Designing an antibody Fv against an AlpA family regulator

The target is an AlpA family transcriptional regulator from Micromonospora.

Target sequence, whose residues carry no prefix: MNGPNAPEWRPDPLLTIDDLAAWLGKPKNTLYAWHSRGKGPRAIRVGNTLRYRRSEVERWLDEHTDAER

Starting Fv, numbered sequentially along its heavy (H:) and light (L:) chains: VH: EVQLLESGGGLVQPGGSLRLSCAASGFTFDSPASSWVRQAPGKGLEWVSSIWYFSSLAYYADSVKGRFTISRDNSKNTLYLQMNSLRAEDTAVYYCARWVAPDGSFDDLKMVWGQGTTVTVSS VL: QAVLTQPASLSASPGASASLTCTLRSGINVGDDYIYWYQQKPGSPPQYLLRYHSDSDKQQGSGVPSRFSGSKDASANAGILLISGLQSEDEADYYCMILDNGIDVFGGGTKLTVL

Structure prediction before any mutation:
Amino acid sequence: MNGPNAPEWRPDPLLTIDDLAAWLGKPKNTLYAWHSRGKGPRAIRVGNTLRYRRSEVERWLDEHTDAER
Amino acid sequence: EVQLLESGGGLVQPGGSLRLSCAASGFTFDSPASSWVRQAPGKGLEWVSSIWYFSSLAYYADSVKGRFTISRDNSKNTLYLQMNSLRAEDTAVYYCARWVAPDGSFDDLKMVWGQGTTVTVSS
Amino acid sequence: QAVLTQPASLSASPGASASLTCTLRSGINVGDDYIYWYQQKPGSPPQYLLRYHSDSDKQQGSGVPSRFSGSKDASANAGILLISGLQSEDEADYYCMILDNGIDVFGGGTKLTVL
């Protein structure tokens, strides 16, 4: 287990749609619908799956935290 | 079975500070989201702050922004809320609420609540 | 405008059913979200009851009787908690919740009285 002295570089892991669903608290089908409509955090296609950069999700949240839904 | 126990509440004067802790026990180290939720006497539930396992971002209700800081220590499986510049309207029971995956699967997330710790801000 | 609106109170007889509504404001589609439901009795923390997205994507909380169920009314943009076969111990405050971009958003709560 890495303690509070982890490396100084900032990892930007690729998250699965399950990770994102857990993060945003949304059903996976809603996230798939967002992606197909060009909405939500930008996805990266890796093979047959969608992945999300943590930094892109953070950016997307900043843009939509106070916006009308 | 995951259990959450809050501590650190008490009586404090306006302008004072308190630090709440929420210790978790059980086999859930990778909670995707952890929150503080408060309930003023006779009132409903009010979200206060959240922090995410996947992100360094922390989010705050407008009523506490700039005064409260959420943090976590994953090595101790503990969530914290540092409360500064306390006001009478911060008087409430503060609950720790954490999303947990008992089987390690995010398809079966459950929210677990602690028993609450009482903060009273009074002159 | 509140994000989630719940009636402040509701009364029903033992053995009857109660239908508790949770209406989302304009701009948030109930079809896009899990609606989470919590029960709170005086002096106790909230207890997770269930979440509902669709009949194929829902979850009952551990130990929660099957007489508690979730649904949605799309025309009203609302989540619904149905409690059938009401018992005196069902008298409690009931809160709905959604995660709106990762933020826990609670309704104002409904006080259910079983007379």
């Amino acid at each position: 287990m890495n303690g509070p002295n982890a490396p100084e570089w900032r990892p930007d892991p690729l998250l699965t749609i399950d990770d994102l669903a857990a993060w945003l608290g949304k059903p996976k089908n809603t996230l798939y619908a967002w992606h197909s409509r060009g909405k939500g955090p930008r996805a990266i296609r890796v093979g047959n799956t969608l992945r999300y950069r943590r930094s892109e999700v953070e950016r997307w949240l900043d843009e939509h935290t106070d916006a009308e839904r | 079975e995951v259990q959450l126990l809050e501590s650190g509440g008490g009586l404090v004067q306006p302008g004072g500070s308190l630090r709440l802790s929420c210790a978790a026990s059980g086999f859930t180290f990778d909670s995707p989201a952890s929150s503080w939720v408060r309930q003023a006497p006779g009132k409903g539930l009010e979200w206060v702050s959240s922090i995410w396992y996947f992100s360094s971002l922390a989010y705050y209700a407008d009523s506490v922004k700039g005064r409260f800081t959420i943090s976590r220590d994953n090595s101790k499986n503990t969530l914290y809320l540092q409360m500064n510049s306390l006001r009478a309207e911060d008087t409430a029971v503060y609950y720790c609420a954490r999303w947990v995956a008992p089987d390690g699967s995010f398809d079966d997330l459950k929210m677990v609540w602690g028993q609450g710790t009482t903060v009273t801000v009074s002159s | 405008q509140a994000v989630l609106t719940q009636p402040a109170s509701l009364s029903a007889s033992p053995g009857a059913s109660a239908s508790l509504t949770c209406t989302l404001r304009s701009g948030i589609n109930v079809g896009d979200d899990y609606i989470y439901w919590y029960q709170q009795k005086p002096g106790s923390p909230p207890q997770y009851l269930l979440r509902y997205h669709s009949d194929s994507d829902k979850q009952q909380g551990s130990g929660v009787p099957s007489r508690f169920s979730g649904s949605k009314d799309a025309s009203a943009n609302a989540g619904i908690l149905l409690i059938s076969g009401l018992q005196s111990e069902d008298e409690a405050d009931y809160y709905c919740m959604i995660l709106d971009n990762g933020i826990d958003v609670f309704g104002g709560g409904t006080k259910l009285t079983v007379l």

Nothing here is measured; every structure and outcome is a computed prediction.

Do tyrosines in place of H:Ser55 and L:Ile28, asparagine in place of L:Tyr36 and tryptophan in place of L:Leu99 bring stronger binding than the starting sequence? No, predicted binding weakens. Neither version is placed reliably on the target, so contacts cannot say why. The start remains the parent sequence, which changes only when a candidate beats it.

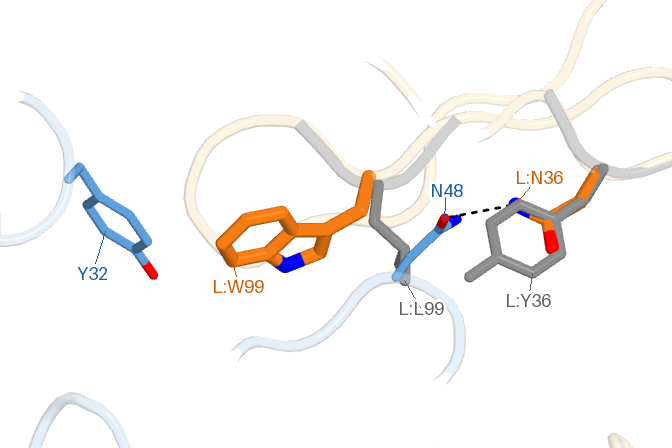
L:Leu99 to tryptophan and L:Tyr36 to asparagine near Tyr32 and Asn48, with the old binder overlaid on the new pose (old side chains gray, new orange, target blue). Here and below, any dashes link polar atoms that lie close in one sampled model; only those that persist from model to model count as bonds in the text.

Is histidine in place of H:Phe106, with methionine in place of L:His53, an upgrade? No, it is a predicted downgrade. These CDR-H3 and CDR-L2 mutations leave the binding position uncertain.

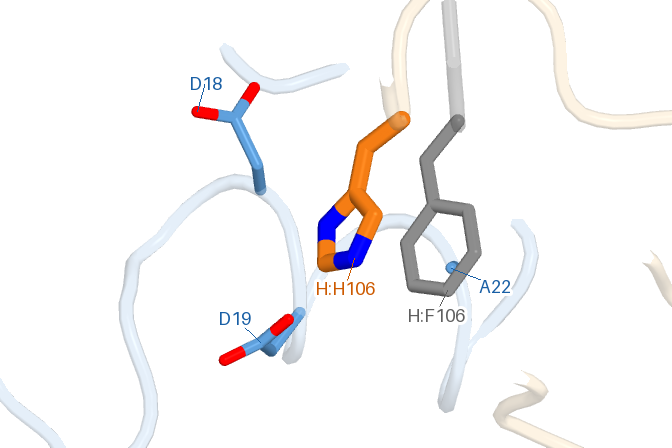
H:Phe106 to histidine near Asp18, Asp19 and Ala22.

Suppose arginine stands in place of H:Leu57 and leucine in place of L:Asn101. Is the binder poorer? No, it is predicted to be better, and becomes the parent sequence. A definite pose appears: H:Arg57 in CDR-H2 lies against Glu58 and forms a salt bridge with Asp62, while L:Leu101 in CDR-L3 rests on Trp60 and Leu61. Positive charge meets an acidic patch and a nonpolar side chain meets a hydrophobic one; either or both may explain the gain.

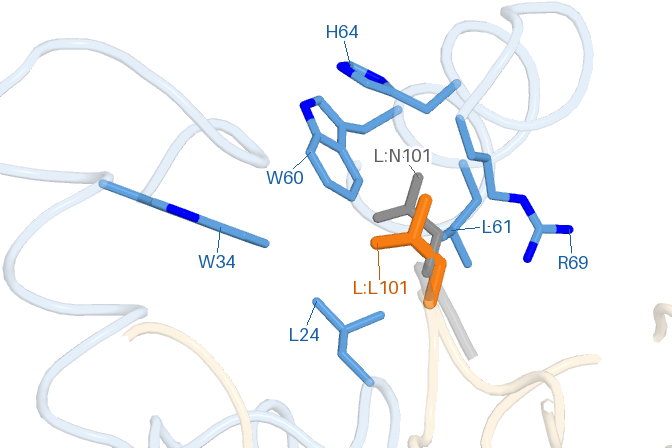
L:Asn101 to leucine near Leu24, Trp60 and Leu61.

Do histidine in place of H:Phe106, glutamine in place of L:Asp100 and aspartate in place of L:Gly102 strengthen binding? No, modelled binding weakens greatly, and the pose becomes uncertain. Giving up the L:Asp100 salt bridge to Arg69, or the phenylalanine's fit against Asp19 and Ala22, may contribute.

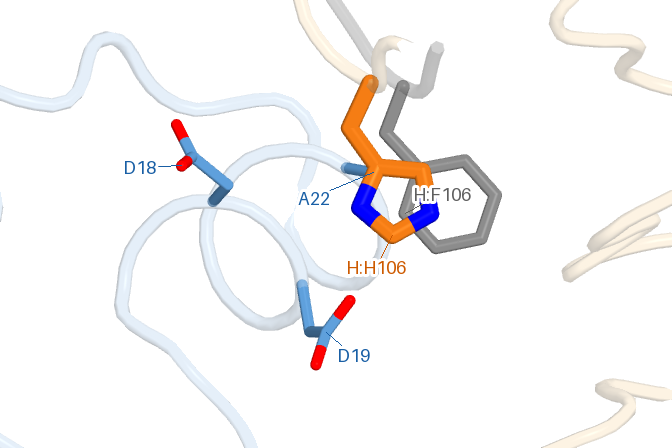
Histidine in place of H:Phe106, beside Asp18, Asp19 and Ala22.

Are alanine in place of H:Trp52, histidine in place of H:Arg57 and tryptophan in place of L:Gly102 an upgrade? No, they are a large predicted downgrade, without a dependable pose. Alanine removes the ring that meets Ala22 and Trp23, mostly neutral histidine is a weak partner for Asp62, and tryptophan may crowd the interface.

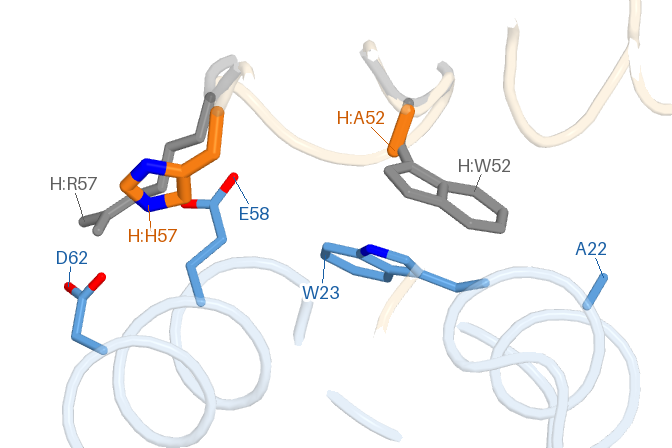
H:Arg57 to histidine and H:Trp52 to alanine, overlaid on the earlier pose near Trp23, Glu58 and Asp62.

Suppose isoleucine stands in place of H:Tyr53, asparagine in place of L:His53 and leucine in place of L:Asp104. Does binding suffer? No, predicted binding improves, and all three carry forward. L:Asn53 touches Pro27 as histidine does, and the other two positions make no lasting contact before or after. The pose shifts, but the contacts do not explain the gain.

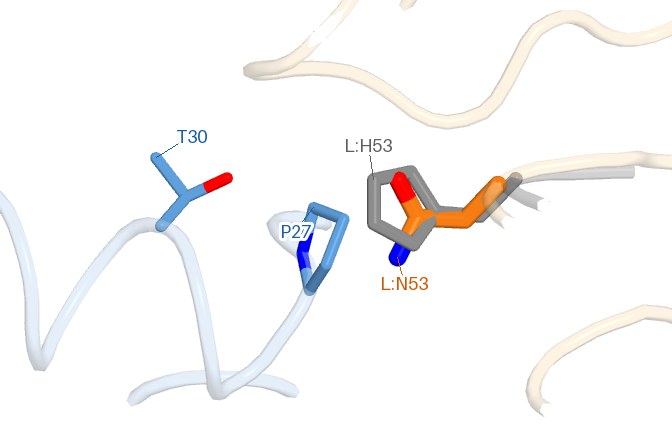
L:His53 to asparagine near Pro27 and Thr30.

Do glycine in place of H:Ala33, serine in place of H:Asp107, leucine in place of H:Met111 and asparagine in place of L:Leu99 bring stronger binding? Yes, predicted binding is far stronger, and this becomes the parent sequence. L:Asn99 keeps leucine's contact with Gly25, and its amide adds a hydrogen bond to the Trp23 backbone. The pose shifts, bringing H:Phe54 against Leu15, Asp19 and Trp23. The mutated heavy positions have no steady contacts, but may help indirectly.

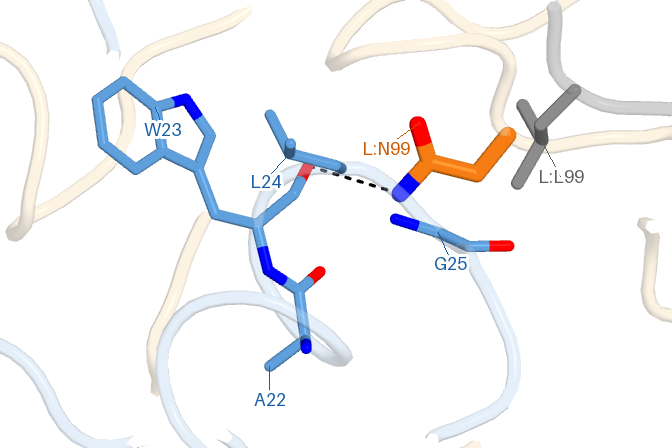
L:Leu99 to asparagine near Trp23 and Gly25.

Is it an upgrade to restore alanine in place of H:Gly33, leucines in place of H:Arg57 and L:Asn99, and asparagine in place of L:Leu101? No, the computed downgrade is large. The Asp62 salt bridge, the bond to the Trp23 backbone and L:Leu101's hold on Leu24 all disappear, probably sharing the cost.

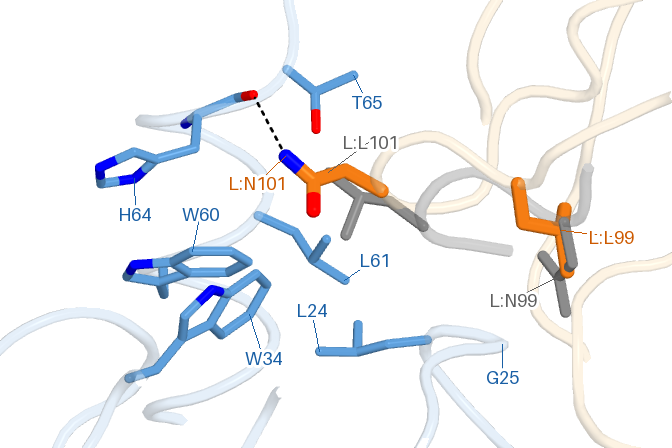
L:Leu101 to asparagine and L:Asn99 to leucine near Leu24, Gly25, Trp60 and Leu61.

Suppose histidine returns in place of L:Asn53 and leucine in place of L:Asn99. Is the binder poorer? Yes, it is predicted to be. Contacts with Pro27 and Gly25 persist, but leucine's side chain cannot hydrogen bond to the Trp23 backbone, which is the likeliest cause.

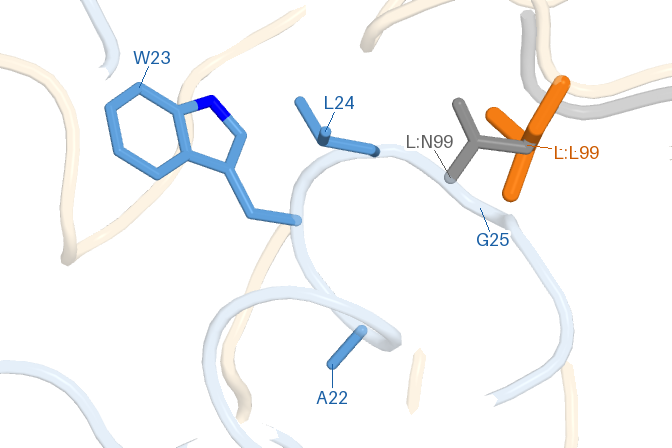
L:Asn99 to leucine near Trp23 and Gly25.

Do tyrosine in place of H:Ser55 and methionine in place of L:Asn99 strengthen binding? No, predicted binding falls sharply. Methionine also forfeits the Trp23 backbone bond. The bulky tyrosine trades serine's hydrogen bond with Glu58 for one with Asp62, and nearby H:Tyr59 loses its bond to Trp23, suggesting that both loops are disturbed.

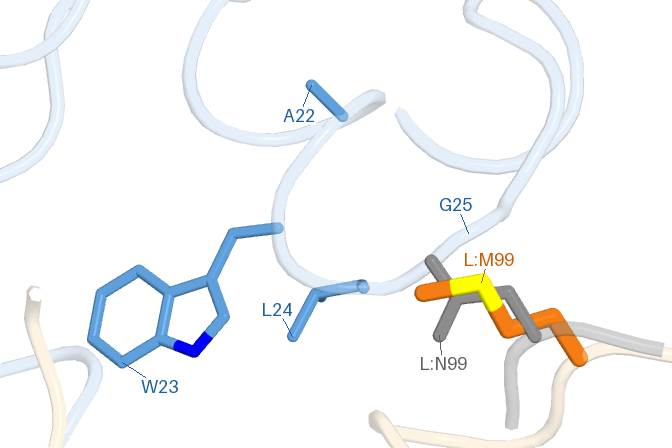
L:Asn99 to methionine near Trp23 and Gly25.

Are phenylalanine in place of H:Tyr59, valine in place of L:Tyr34 and proline in place of L:Asn99 an upgrade? No, the prediction is a sideways move, so the parent sequence stays. Valine still meets Pro27, and phenylalanine exchanges a hydrogen bond to Trp23 for contact with Leu61. Proline loses asparagine's bond, but the L:Gly102 backbone now bonds to the Trp23 backbone, perhaps compensating.

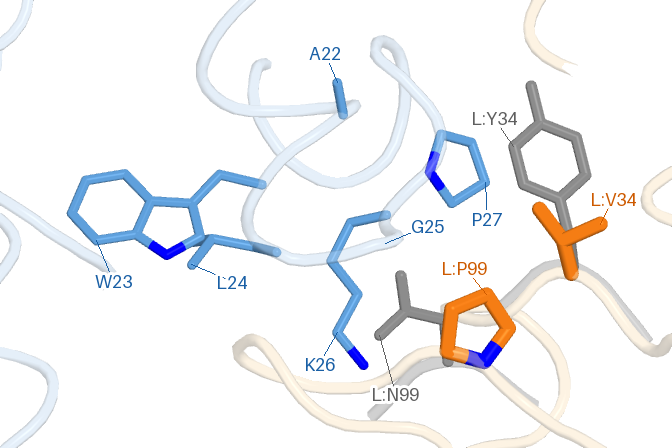
L:Asn99 to proline and L:Tyr34 to valine near Trp23, Gly25 and Pro27.

Suppose glutamine stands in place of L:Asp100 and aspartate in place of L:Gly102. Is the binder poorer? Yes, modelled binding declines. L:Asp102 gains a salt bridge to Arg69, but neutral glutamine gives up the one to Lys26, and neighbouring L:Leu101 leaves Leu24. The new charge pair apparently cannot cover those losses.

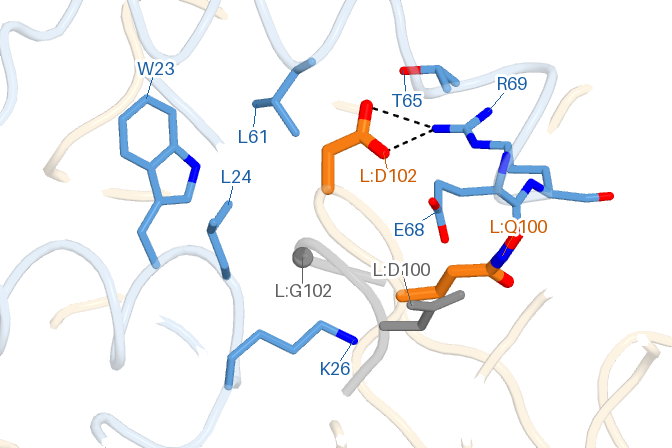
L:Asp100 to glutamine and L:Gly102 to aspartate near Lys26, Glu68 and Arg69.

Do threonine in place of L:Asn99, isoleucine in place of L:Asp100, alanine in place of L:Leu101 and leucine in place of L:Gly102 bring stronger binding? No, expected binding is far weaker. Threonine bonds to the backbone of Leu24 and Gly25 instead of Trp23, and the L:Asp100 salt bridge goes. Alanine retains only Leu61 of leucine's partners, probably leaving the hydrophobic patch underfilled.

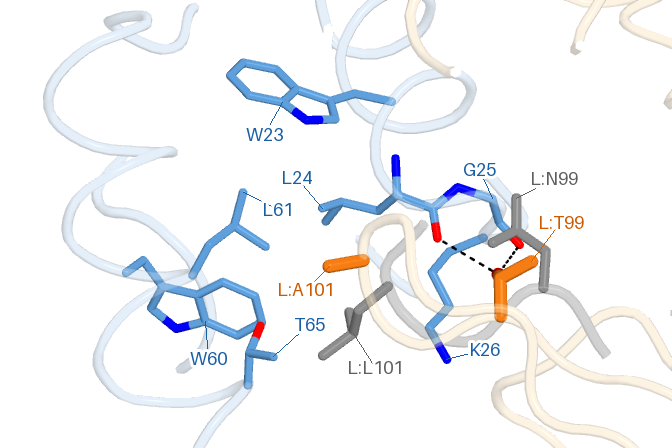
L:Leu101 to alanine and L:Asn99 to threonine near Leu24, Gly25, Trp60 and Leu61.

Are tryptophan in place of H:Phe54, glycine in place of H:Ser56, lysine in place of H:Arg57 and tyrosine in place of L:Gly31 an upgrade? No, they are a steep predicted downgrade. CDR-H2 relocates: tryptophan meets Glu8 and Arg10 instead of Leu15, Asp19 and Trp23, lysine pairs with Asp66, and the hydrogen bonds to Glu58 vanish. The tyrosine only grazes the target, so the displaced heavy loop seems responsible.

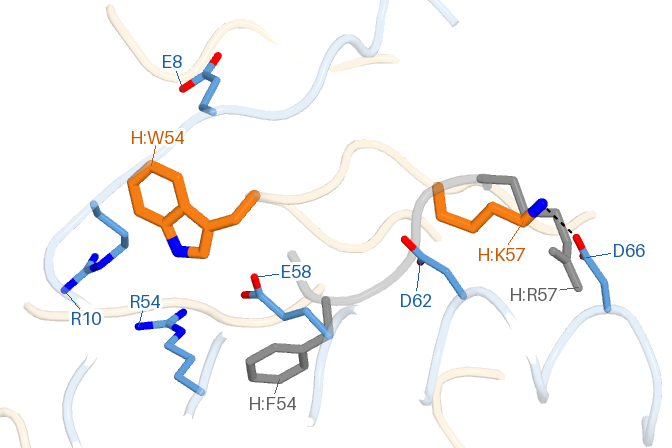
H:Phe54 to tryptophan and H:Arg57 to lysine near Glu8, Arg10, Asp62 and Asp66, with the old binder overlaid on the new pose.

Suppose threonine stands in place of H:Ser56, lysine in place of H:Arg57 and glutamine in place of L:Asn99. Does binding suffer? No, it is predicted to be about as good, and the parent sequence stays. Conserved chemistry probably explains this: threonine still bonds to Glu58, lysine pairs with Asp62, and glutamine reaches the backbone of Trp23 as well as Ala22.

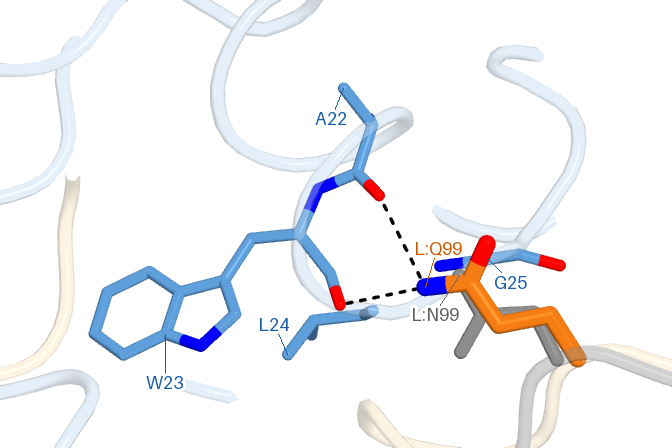
L:Asn99 to glutamine near Ala22, Trp23 and Gly25.

Do methionine in place of H:Trp52 and leucine in place of L:Asp100 strengthen binding? No, computed binding weakens. Methionine keeps contact with Trp23, though H:Tyr59 loses its bond there. Leucine drops both the Lys26 salt bridge and the bond to Arg69, again suggesting that aspartate suits this position.

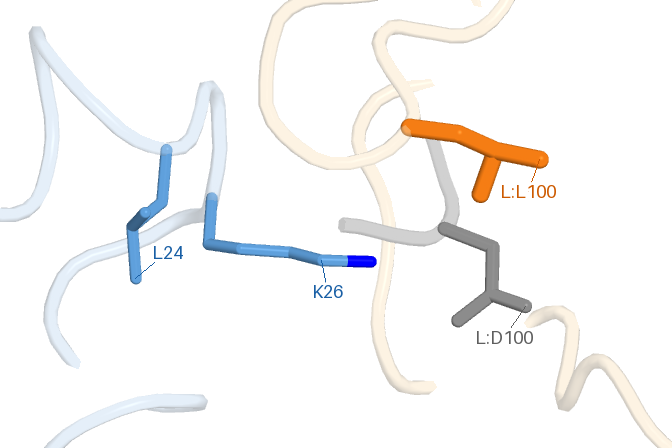
L:Asp100 to leucine near Leu24 and Lys26.

Is glycine in place of H:Phe106, with alanine in place of L:Gly102, an upgrade? No, it is a predicted sideways move and is not kept. The phenylalanine's lost contact with Ala22 appears dispensable, and alanine, like glycine, only brushes Trp23 and Leu24.

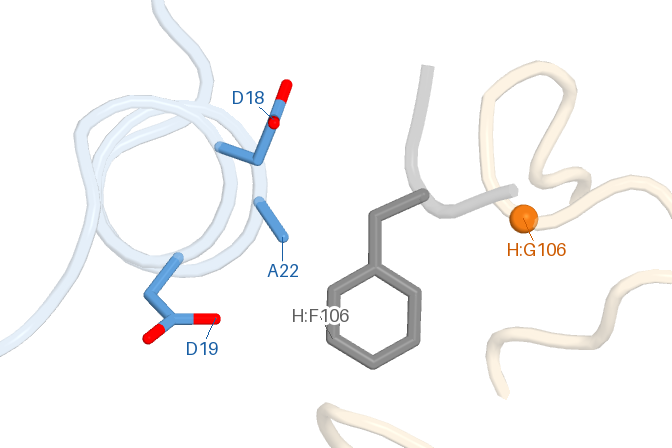
H:Phe106 to glycine near Asp18, Asp19 and Ala22.

Suppose tyrosine stands in place of L:Asp32 and isoleucine in place of L:Tyr34, both in CDR-L1. Is the binder poorer? No, it is predicted to be about as good, and the parent sequence stays. Isoleucine still meets Pro27, while tyrosine keeps Thr30 and also reaches Trp34, Arg37 and Arg69. Why the added contacts bring no gain is unclear.

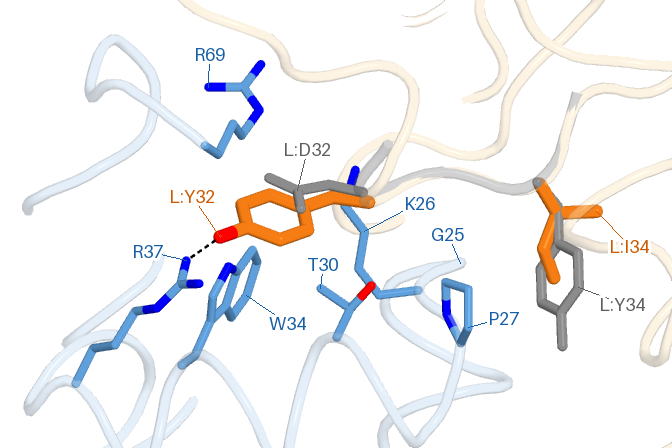
L:Asp32 to tyrosine and L:Tyr34 to isoleucine near Pro27, Thr30, Trp34, Arg37 and Arg69.

The best candidate overall carries H:Gly33, H:Ile53, H:Arg57, H:Ser107, H:Leu111, L:Asn53, L:Asn99, L:Leu101 and L:Leu104. It has a confidently modelled interface and is predicted to bind far better than the start.

Its sequence: VH: EVQLLESGGGLVQPGGSLRLSCAASGFTFDSPGSSWVRQAPGKGLEWVSSIWIFSSRAYYADSVKGRFTISRDNSKNTLYLQMNSLRAEDTAVYYCARWVAPDGSFSDLKLVWGQGTTVTVSS VL: QAVLTQPASLSASPGASASLTCTLRSGINVGDDYIYWYQQKPGSPPQYLLRYNSDSDKQQGSGVPSRFSGSKDASANAGILLISGLQSEDEADYYCMINDLGILVFGGGTKLTVL

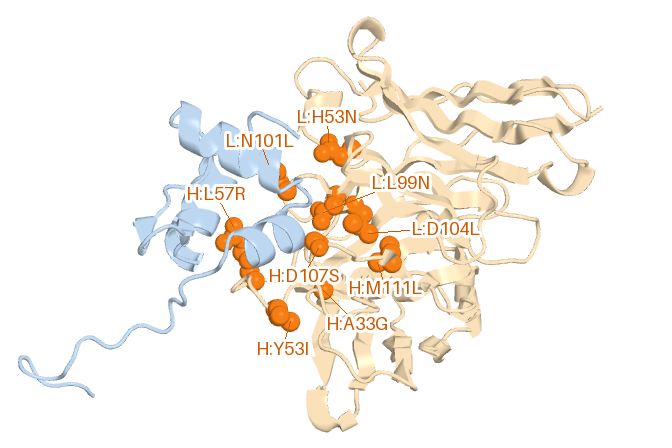
The whole complex, with the target pale blue, the binder pale orange and side chains that differ from the start as orange spheres.

The predictions favor an interface carried by CDR-L3 and CDR-H2, although mutations come in groups and individual roles are inferred. In CDR-L3, they favor hydrophobic L:Leu101 against Leu24, Trp60 and Leu61, acidic L:Asp100 beside Lys26, and a hydrogen bond to the Trp23 backbone. Asparagine or glutamine at L:99 supplies that bond, and in the proline candidate the loop backbone does. In CDR-H2, they favor phenylalanine at H:54 against Leu15 and Trp23, small hydroxyl side chains at H:55 and H:56 for Glu58, and a positive charge at H:57 for Asp62.

Candidates fare worse in the predictions with leucine or methionine at L:99, an uncharged L:100, a small or polar L:101, anything larger than alanine at L:102, or extra bulk at H:54 or H:55. L:32 and L:34 tolerate the changes tried and H:106 tolerates glycine, but a longer list of contacts does not by itself mean stronger predicted binding.